# Problems in binding ClpS: a nanobody, one variant at a time

The target is ClpS, the bacterial adapter protein that hands certain substrates to the ClpAP protease.

Target sequence: MSIKDLTIEKTKTRLKEPKKYKVVMYNDDFTPMDFVVYILVNIFRKKHDDATNIMMKVHKEGSAVVGTYSYDIAVTKVEKANFLAKEEGFPFKIKVQEA

The binder is a nanobody, numbered straight along its chain.

Starting binder sequence: QVQLQESGGGLVQAGGSLRLSCAASGRTFSKYVIGWFRQAPGKEREFVAAISRKGILTKYVDSVKGRFTISRDNSKNTVYLEMNSLKPEDTAVYYCGAATPEDFSRPGPEYYDYWGQGTQVTVSS

A model of the two together, with the target as the first chain:
Amino acid sequence: MSIKDLTIEKTKTRLKEPKKYKVVMYNDDFTPMDFVVYILVNIFRKKHDDATNIMMKVHKEGSAVVGTYSYDIAVTKVEKANFLAKEEGFPFKIKVQEA
Amino acid sequence: QVQLQESGGGLVQAGGSLRLSCAASGRTFSKYVIGWFRQAPGKEREFVAAISRKGILTKYVDSVKGRFTISRDNSKNTVYLEMNSLKPEDTAVYYCGAATPEDFSRPGPEYYDYWGQGTQVTVSS
């Protein structure tokens, strides 16, 4: 029996980093800019200056990435944001996408 | 369809306070943005404050910021305007109006679909 047959290759299972998802916010003509900032601060935990910058980018460019999160976190935040927009009657849209 | 009735106006000394109420009939009140406007003699009806359907957003004309507070209680179908540090320049008939949510950012009275009859606020020196 060869000694090399006793060599157990210990496969270091290298855990890959968790797949990340980006959250993308979209512009529309009716949702107030203050509502966009409110969502970014209160649901996505942005500092007010960063929230204002993202809001301006959405307004100017039609969309912006809000952040990158794990799937569970991204979906939870997006569902909360879309629910609140529906309750206020704003046509606001925000979606999860693969990063 | 919503019907609106203002109350709480009156005569008050400068520096004083009043609380206006805008009461609505019907179950659709919570579907509307509510705004307060005022009109002094010989002037156009001007925007004062507005509140979104769930009250997350409020807006004020610059001249009342820090003195007036708009709030709503949808369980009572009522919007309030708390007016503090009143000035003679605040003398006007105050109207509440109802608009759809897409018009929240629009301060003009032409974007409001329903109106109350108004309540007089008079601030004396």

The site on the target combines greasy and acidic surface. Helices supply D34, F35, Y38, K86, E87 and E88, and loops supply F30, P32, G89, F90 and P91. The binder meets it with two loops: CDR2, around positions 52 to 57, and CDR3, around positions 101 to 105.

Every structure and binding effect below is computed; however plausible, none has been measured.

Each problem applies its substitutions to the best design so far, which at first is the starting binder. A variant that is predicted to improve on it takes its place.

## R to K at position 53, F to L at position 104

Problem: R53 is in CDR2 and F104 in CDR3. K keeps the positive charge of R, and L is greasy like F but has no ring. How does the variant compare?

Solution: It is predicted to bind much worse, so the starting binder stays. There, R53 hydrogen-bonds through its side chain to the backbone of the target's E87 and through its own backbone to E88, while F104 rests against P32. The variant's modelled placement is too uncertain to read new contacts. Losing the aromatic ring may matter, but the pair cannot be separated.

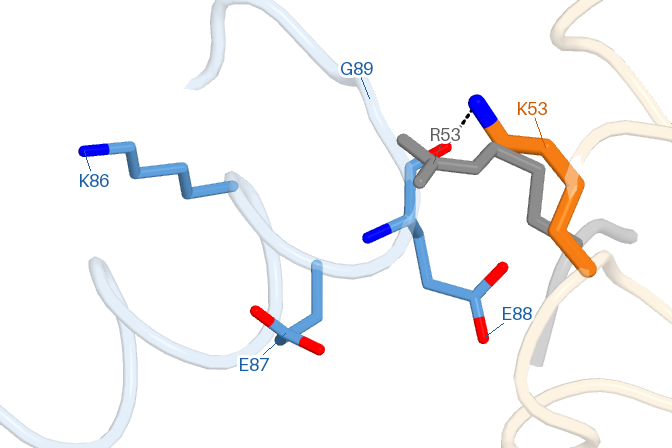
Close-up of R to K at position 53, with the old side chain gray, the new one orange, and target residues K86, E87, E88 and G89 blue. In every panel, a dashed line is a polar contact in that particular model; some don't hold up in repeat predictions, and the text doesn't count them.

## K to T at position 54, E to L at position 102

Problem: One substitution removes a positive charge from CDR2, the other a negative charge from CDR3. What is the net effect?

Solution: The variant is expected to bind about as well as the best design so far, and it is not carried forward. K54 forms a salt bridge with the target's E87; T54 gives that up but still touches E87 and E88 and hydrogen-bonds to E88. L102 keeps E102's contact with F30 and adds P91. A backbone hydrogen bond from I56 to E88 disappears. Perhaps the greasy gain offsets the lost charge pairing.

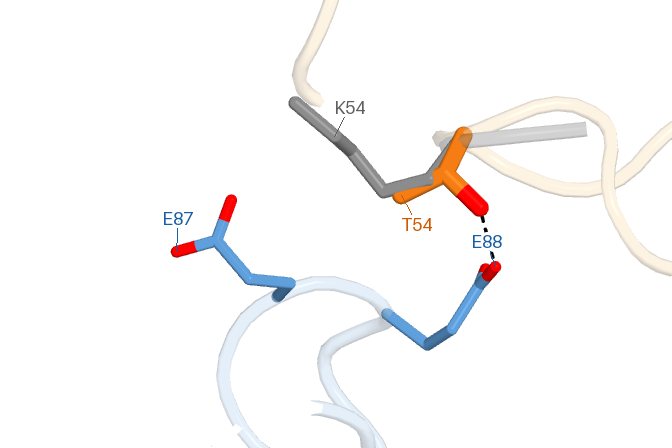
Close-up of K to T at position 54, with target residues E87 and E88.

## L to I at position 57, F to V at position 104

Problem: Both new side chains are greasy, like the old ones, but branch closer to the backbone. Is that similarity enough?

Solution: No; this variant is predicted to be a much weaker binder, and the starting binder remains the best design so far. L57 sits among the target's P32, D34, F35 and F90, and F104 meets P32. No reliable placement emerges for the variant, so its contacts are unknown. Side-chain shape may count here as well as greasiness, at either position or both.

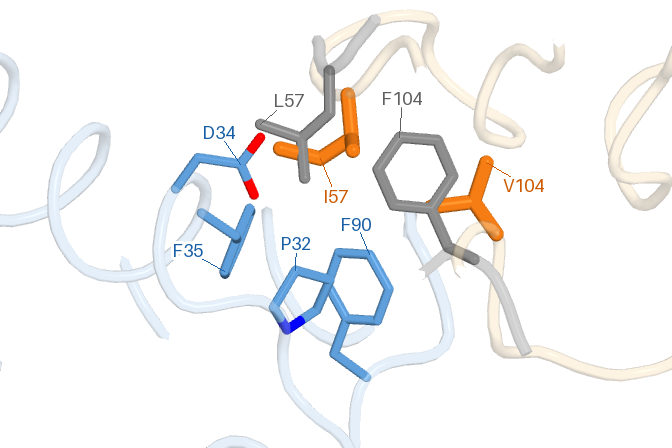
Close-up of L to I at position 57 and F to V at position 104, with target residues P32, D34, F35 and F90.

## K to T at position 54, F to W at position 104

Problem: T returns at position 54, now paired with a larger aromatic residue in CDR3. What does this combination do?

Solution: It is expected to be a stronger binder, and both substitutions are carried forward. W104 keeps the contact with the target's P32, reaches D34 and hydrogen-bonds to it. T54 loses the salt bridge with E87 but hydrogen-bonds to E88 through both side chain and backbone. Elsewhere L57 trades P32 for Y38, P101 leaves G89, and I56 loses its backbone bond to E88. W offers a broad ring and a polar N-H group, which plausibly suits a proline beside an acid, though the gain belongs to the pair.

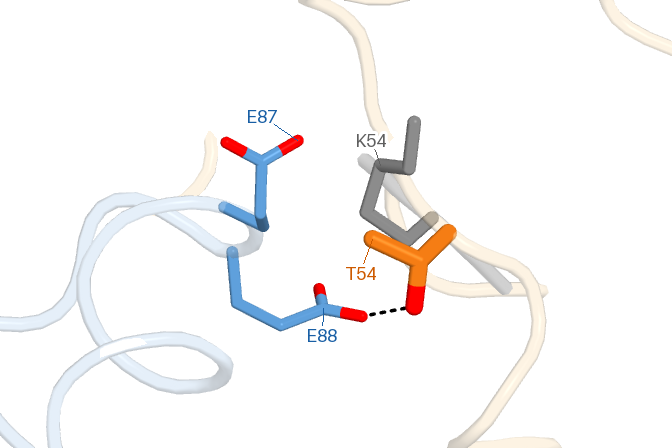
Close-up of K to T at position 54, with target residues E87 and E88.

## T to K at position 54, S to P at position 105

Problem: The starting residue comes back at position 54, while a rigid proline enters CDR3 next to W104. Does the variant hold up?

Solution: It is predicted to bind much worse, so T54 and S105 stay. K54 still lies against the target's E87 and E88 and keeps its backbone hydrogen bond, but the side-chain bond to E88 is gone and no salt bridge replaces it. S105 only grazes P32, and P105 has no lasting contact. W104 also loses its packing against D34. Proline's stiffness may disturb the loop, but the substitutions were made together.

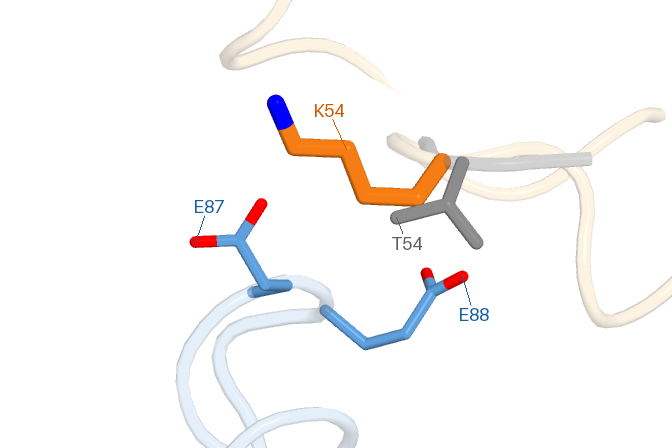
Close-up of T to K at position 54, with target residues E87 and E88.

## G to S at position 55

Problem: A single substitution in CDR2 adds a small polar side chain where there was none. Does it matter?

Solution: Yes, this variant is predicted to bind better, and S55 is carried forward. Because it is the only change, the predicted gain is its own. The contacts hardly explain it: position 55 merely brushes the target's E88 before and after, while P101 newly rests against E88. G is unusually flexible, so S may steady the loop, but that is only an inference.

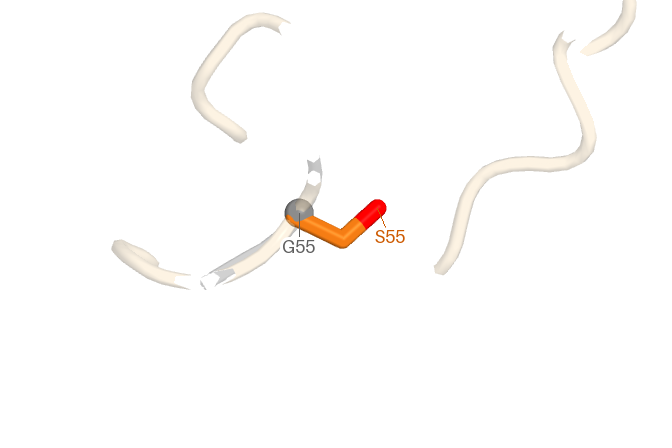
Close-up of G to S at position 55, where no target residue is close enough to be drawn.

## T to Y at position 54, W to Y at position 104

Problem: Tyrosine, both aromatic and polar, enters each loop. Can it do the work of T and W?

Solution: The variant is expected to be a much weaker binder, and the best design so far is unchanged. Y54 keeps the target's E87 and a backbone hydrogen bond to E88, but loses T54's side-chain bond and packing there. Y104 still meets P32 but loses both its packing and its hydrogen bond with D34. A regained I56 backbone bond to E88 and L57 contact with P32 do not make up for this. The lost contacts with the two acids are a plausible cause, with the shares unknown.

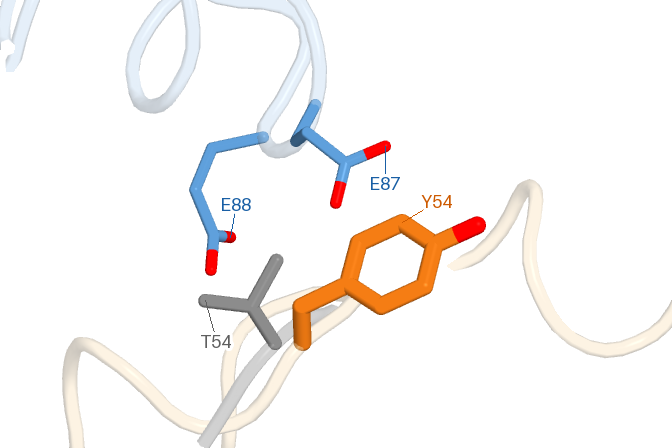
Close-up of T to Y at position 54, with target residues E87 and E88.

## L to S at position 57, P to A at position 101

Problem: Both substitutions shrink a side chain, and S is also polar. How does binding respond?

Solution: Much worse binding is predicted, and neither change is kept. L57 lies against the target's D34, F35 and F90, and P101 against E88 and F90. The variant has no dependable placement to compare. Losing greasy surface near F35 and F90 is a reasonable explanation, shared between the two positions.

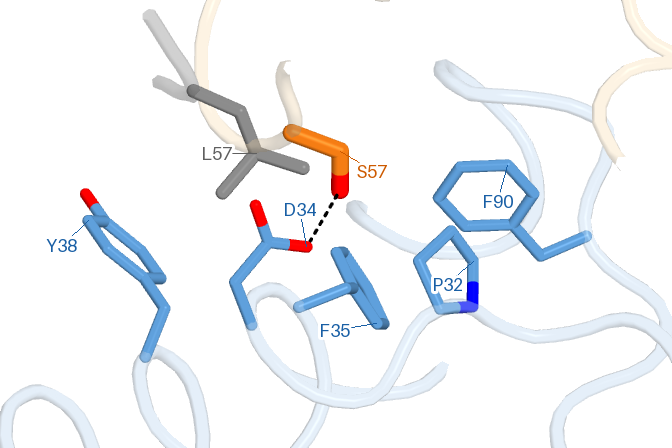
Close-up of L to S at position 57, with target residues P32, D34, F35, Y38 and F90.

## L to F at position 57, P to G at position 101

Problem: Position 57 now gains an aromatic ring, while position 101 loses its side chain altogether. Does the larger residue compensate?

Solution: Apparently not, since the variant is predicted to bind much worse and is set aside. L57 touches the target's D34, F35 and F90; P101 touches E88 and F90. Their replacements cannot be placed with confidence. F may be too bulky for the space L fills, while G adds flexibility and removes contact surface; either could be responsible.

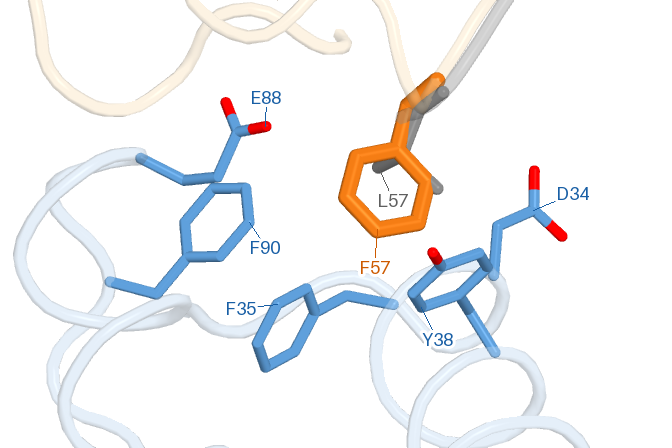
Close-up of L to F at position 57, with target residues D34, F35, Y38, E88 and F90.

## I to K at position 56, L to W at position 57

Problem: Neighbouring CDR2 residues change together, one to a positive charge and one to a large aromatic. What follows?

Solution: The prediction is a much weaker binder, so I56 and L57 remain. I56 sits against the target's F35, Y38 and E88, and L57 against D34, F35 and F90. The new contacts cannot be read. K could in principle attract E88, but it puts a charge beside two aromatic residues, and W is far larger than L. Either may be at fault.

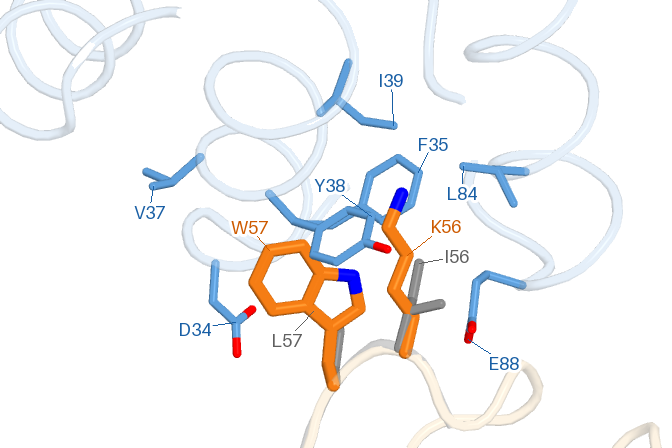
Close-up of I to K at position 56 and L to W at position 57, laid onto the earlier design's pose, with target residues D34, F35, V37, Y38, I39, L84 and E88.

## T to H at position 54, W to H at position 104

Problem: Histidine, a smaller polar ring, goes into both loops. Can it stand in for T and W?

Solution: This variant is expected to bind much worse, and the best design so far stands. T54 hydrogen-bonds to the target's E88 and lies along E87; W104 covers P32 and D34 and hydrogen-bonds to D34. No trustworthy arrangement appears for the histidines. H has less aromatic surface than W, which may contribute, but position 54 changed too.

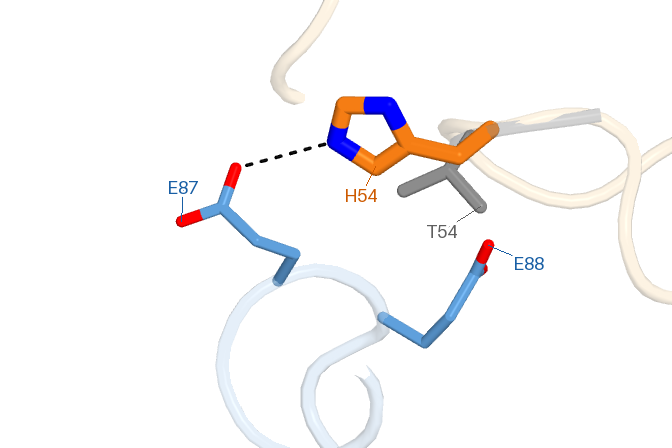
Close-up of T to H at position 54, with target residues E87 and E88.

## I to Y at position 56, S to M at position 105

Problem: Two larger side chains come in, one in each loop. Is more surface an advantage?

Solution: Not by this prediction, which makes the variant a much weaker binder; it is not carried forward. I56 contacts the target's F35, Y38 and E88, while S105 only skims P32. The new placement is unreliable. Y may be too large for the spot I occupies, though M105 cannot be excluded as the cause.

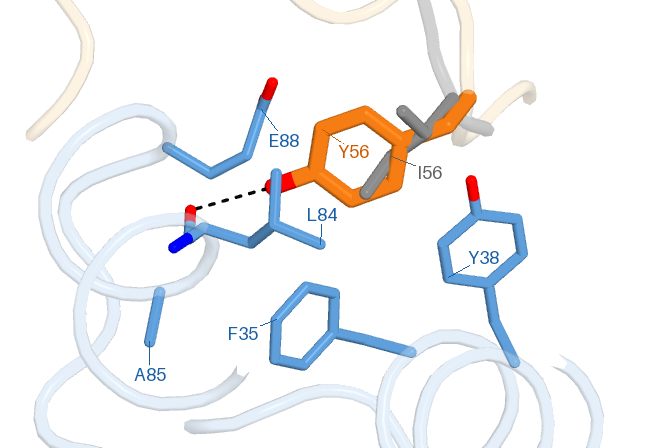
Close-up of I to Y at position 56, with target residues F35, Y38, L84, A85 and E88.

## R to F at position 53, I to Y at position 56

Problem: Y is tried again at position 56, this time beside an uncharged aromatic at position 53. Does the new partner help?

Solution: It does not: the variant is predicted to bind much worse, and R53 and I56 are retained. R53 hydrogen-bonds to the target's E87 backbone and lies against E88, while I56 meets F35, Y38 and E88. The variant's own contacts remain undefined. F has neither a charge nor a side-chain hydrogen bond to offer the acidic E87 and E88, a likely handicap, but Y56 may also do harm.

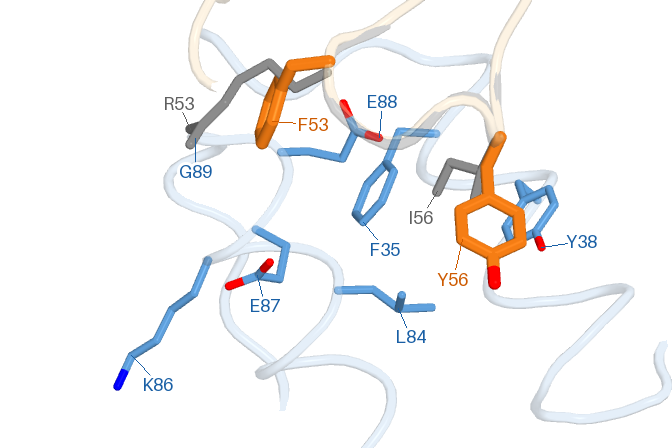
Close-up of R to F at position 53 and I to Y at position 56, laid onto the earlier design's pose, with target residues F35, Y38, L84, K86, E87, E88 and G89.

## R to Y at position 53, I to T at position 56

Problem: Y can hydrogen-bond where F cannot, and T is smaller and more polar than I. Is this a better pairing?

Solution: The variant is still expected to be a much weaker binder than the best design so far, which is kept. At stake are R53's bonds to the target's E87 and E88 and I56's contacts with F35, Y38 and E88. What replaces them cannot be resolved. Y lacks R's positive charge, and T offers less greasy surface to F35 and Y38; both are plausible causes.

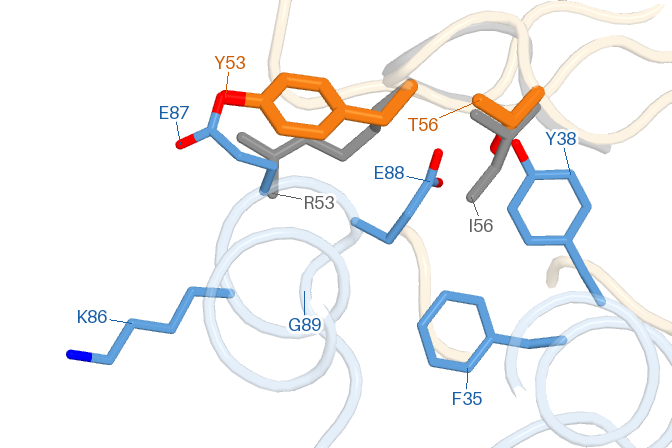
Close-up of R to Y at position 53 and I to T at position 56, laid onto the earlier design's pose, with target residues F35, Y38, K86, E87, E88 and G89.

## E to L at position 102, D to N at position 103

Problem: Two neighbouring acids in CDR3 become uncharged, one greasy and one polar. What is gained or lost?

Solution: The variant is predicted to bind better, and both substitutions are carried forward. In the best design so far, neither acid holds a steady contact with the target. L102 now rests against F30, while N103 still touches nothing consistently. A greasy side chain suits an aromatic partner, so L102 is the easier change to explain. Removing negative charge near an acidic site may also help, and N103's share is unknown.

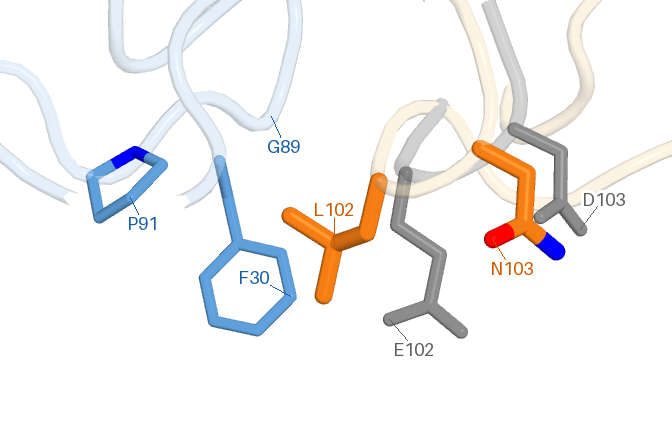
Close-up of E to L at position 102 and D to N at position 103, with target residues F30, G89 and P91.

## S to R at position 52, I to M at position 56

Problem: A positive charge is added at the start of CDR2, and I gives way to another greasy residue, M. Does the variant profit?

Solution: No, it is predicted to bind much worse, and S52 and I56 stay. S52 hydrogen-bonds to the target's E88, and I56 touches F35, Y38 and E88. The variant settles into no clear placement. Charge alone should favour R near E88, so its bulk, or M's longer and more flexible chain, may be the difficulty.

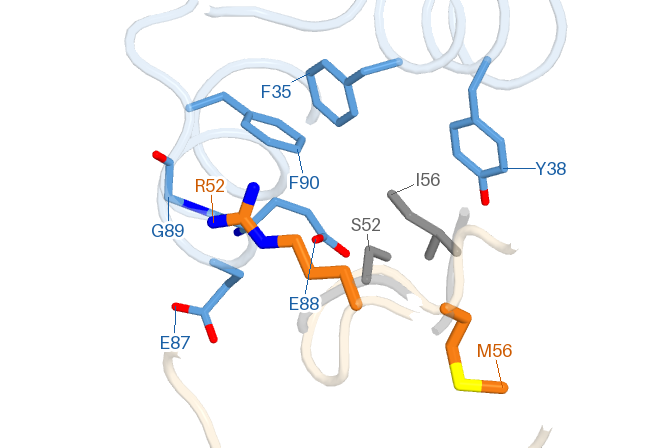
Close-up of S to R at position 52 and I to M at position 56, laid onto the earlier design's pose, with target residues F35, Y38, E87, E88, G89 and F90.

## L to Y at position 102, S to K at position 105

Problem: CDR3 receives an aromatic residue and a long, positively charged one. Do they strengthen the interface?

Solution: The variant is expected to be a weaker binder, so L102 and S105 are kept. Its contacts suggest otherwise. Y102 keeps the target's F30 and adds P91, while K105 hydrogen-bonds to the backbone of D29 and T31 and lies against F30 and P32. The contacts therefore do not explain the result. One possibility is that holding a long, flexible K in place costs more than it returns.

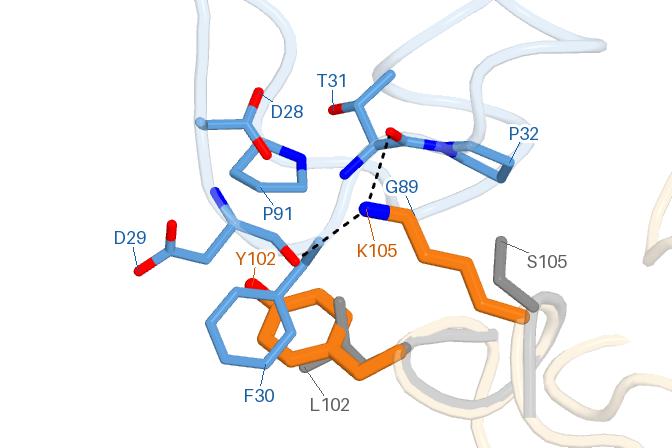
Close-up of L to Y at position 102 and S to K at position 105, with target residues D28, D29, F30, T31, P32, G89 and P91.

## R to K at position 53, L to I at position 102

Problem: Both substitutions are conservative: charge is kept at one position and greasiness at the other. Is the variant equivalent?

Solution: Far from it; it is predicted to bind much worse, and the best design so far is retained. Yet K53 reproduces R53's listed contacts with the target's E87 and E88, I102 still meets F30, and L57 even gains Y38. Nothing in these contacts accounts for the drop, nor shows which substitution causes it.

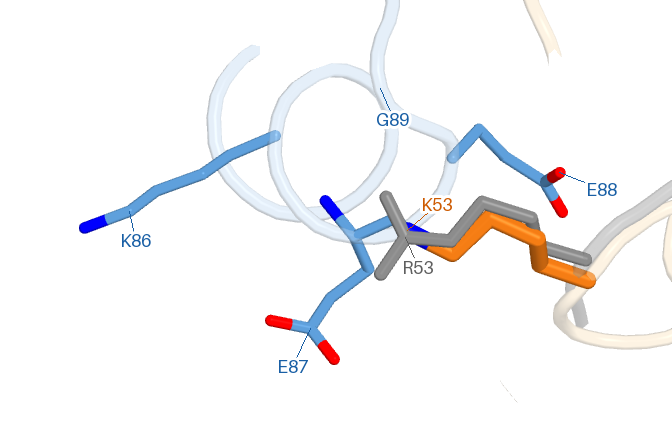
Close-up of R to K at position 53, with target residues K86, E87, E88 and G89.

## The best design overall

The best design overall is the variant that brought in L102 and N103, on top of T54, S55 and W104. It is predicted to bind far better than the starting binder, with a confidently modelled interface.

Final binder sequence: QVQLQESGGGLVQAGGSLRLSCAASGRTFSKYVIGWFRQAPGKEREFVAAISRTSILTKYVDSVKGRFTISRDNSKNTVYLEMNSLKPEDTAVYYCGAATPLNWSRPGPEYYDYWGQGTQVTVSS

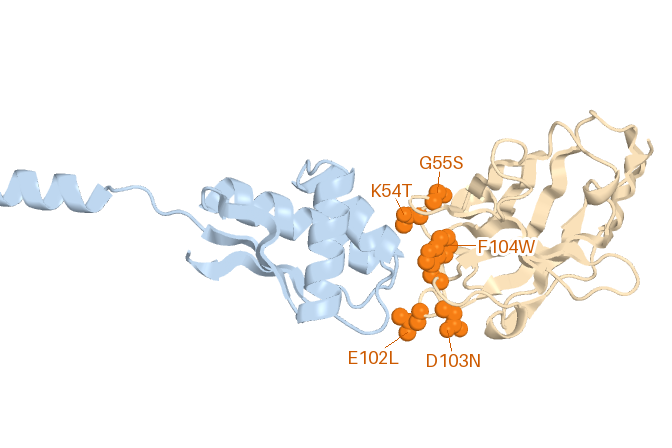
The whole final complex, with the target pale blue, the binder pale orange, and the side chains that differ from the start shown as orange spheres.

## What this target wants from a binder

The predictions favor a CDR2 that answers both characters of the site. Toward the target's E87 and E88, they favor S52, R53 and T54, which supply hydrogen bonds and, at 53, a positive charge. K, F and Y at position 53 all appear in much weaker variants, always with a partner change, so R is the safer choice. T54 belongs to the improved designs, but its own contribution was never isolated. S55 is the one substitution with a predicted gain clearly its own.

Toward F35, Y38 and F90, the predictions favor medium-sized greasy residues: I56 and L57. Every replacement tried at either position, whether smaller, larger, polar or merely reshaped, belongs to a much weaker variant, though none was tested alone.

In CDR3, they favor W104, which combines aromatic surface for P32 with a hydrogen bond to D34, and L102 against F30. P101 is best left in place, since A and G appear only in poor variants, each alongside a change at L57. S105 is also best kept: P, M and K there all accompany weaker predicted binding. N103 comes with a gain but makes no steady contact, so its value is open.

What to avoid, on this evidence, is trading away the greasy core of CDR2, assuming that a conservative swap is harmless, or counting contacts as proof of strength. Changing one position at a time would settle most of the remaining doubts.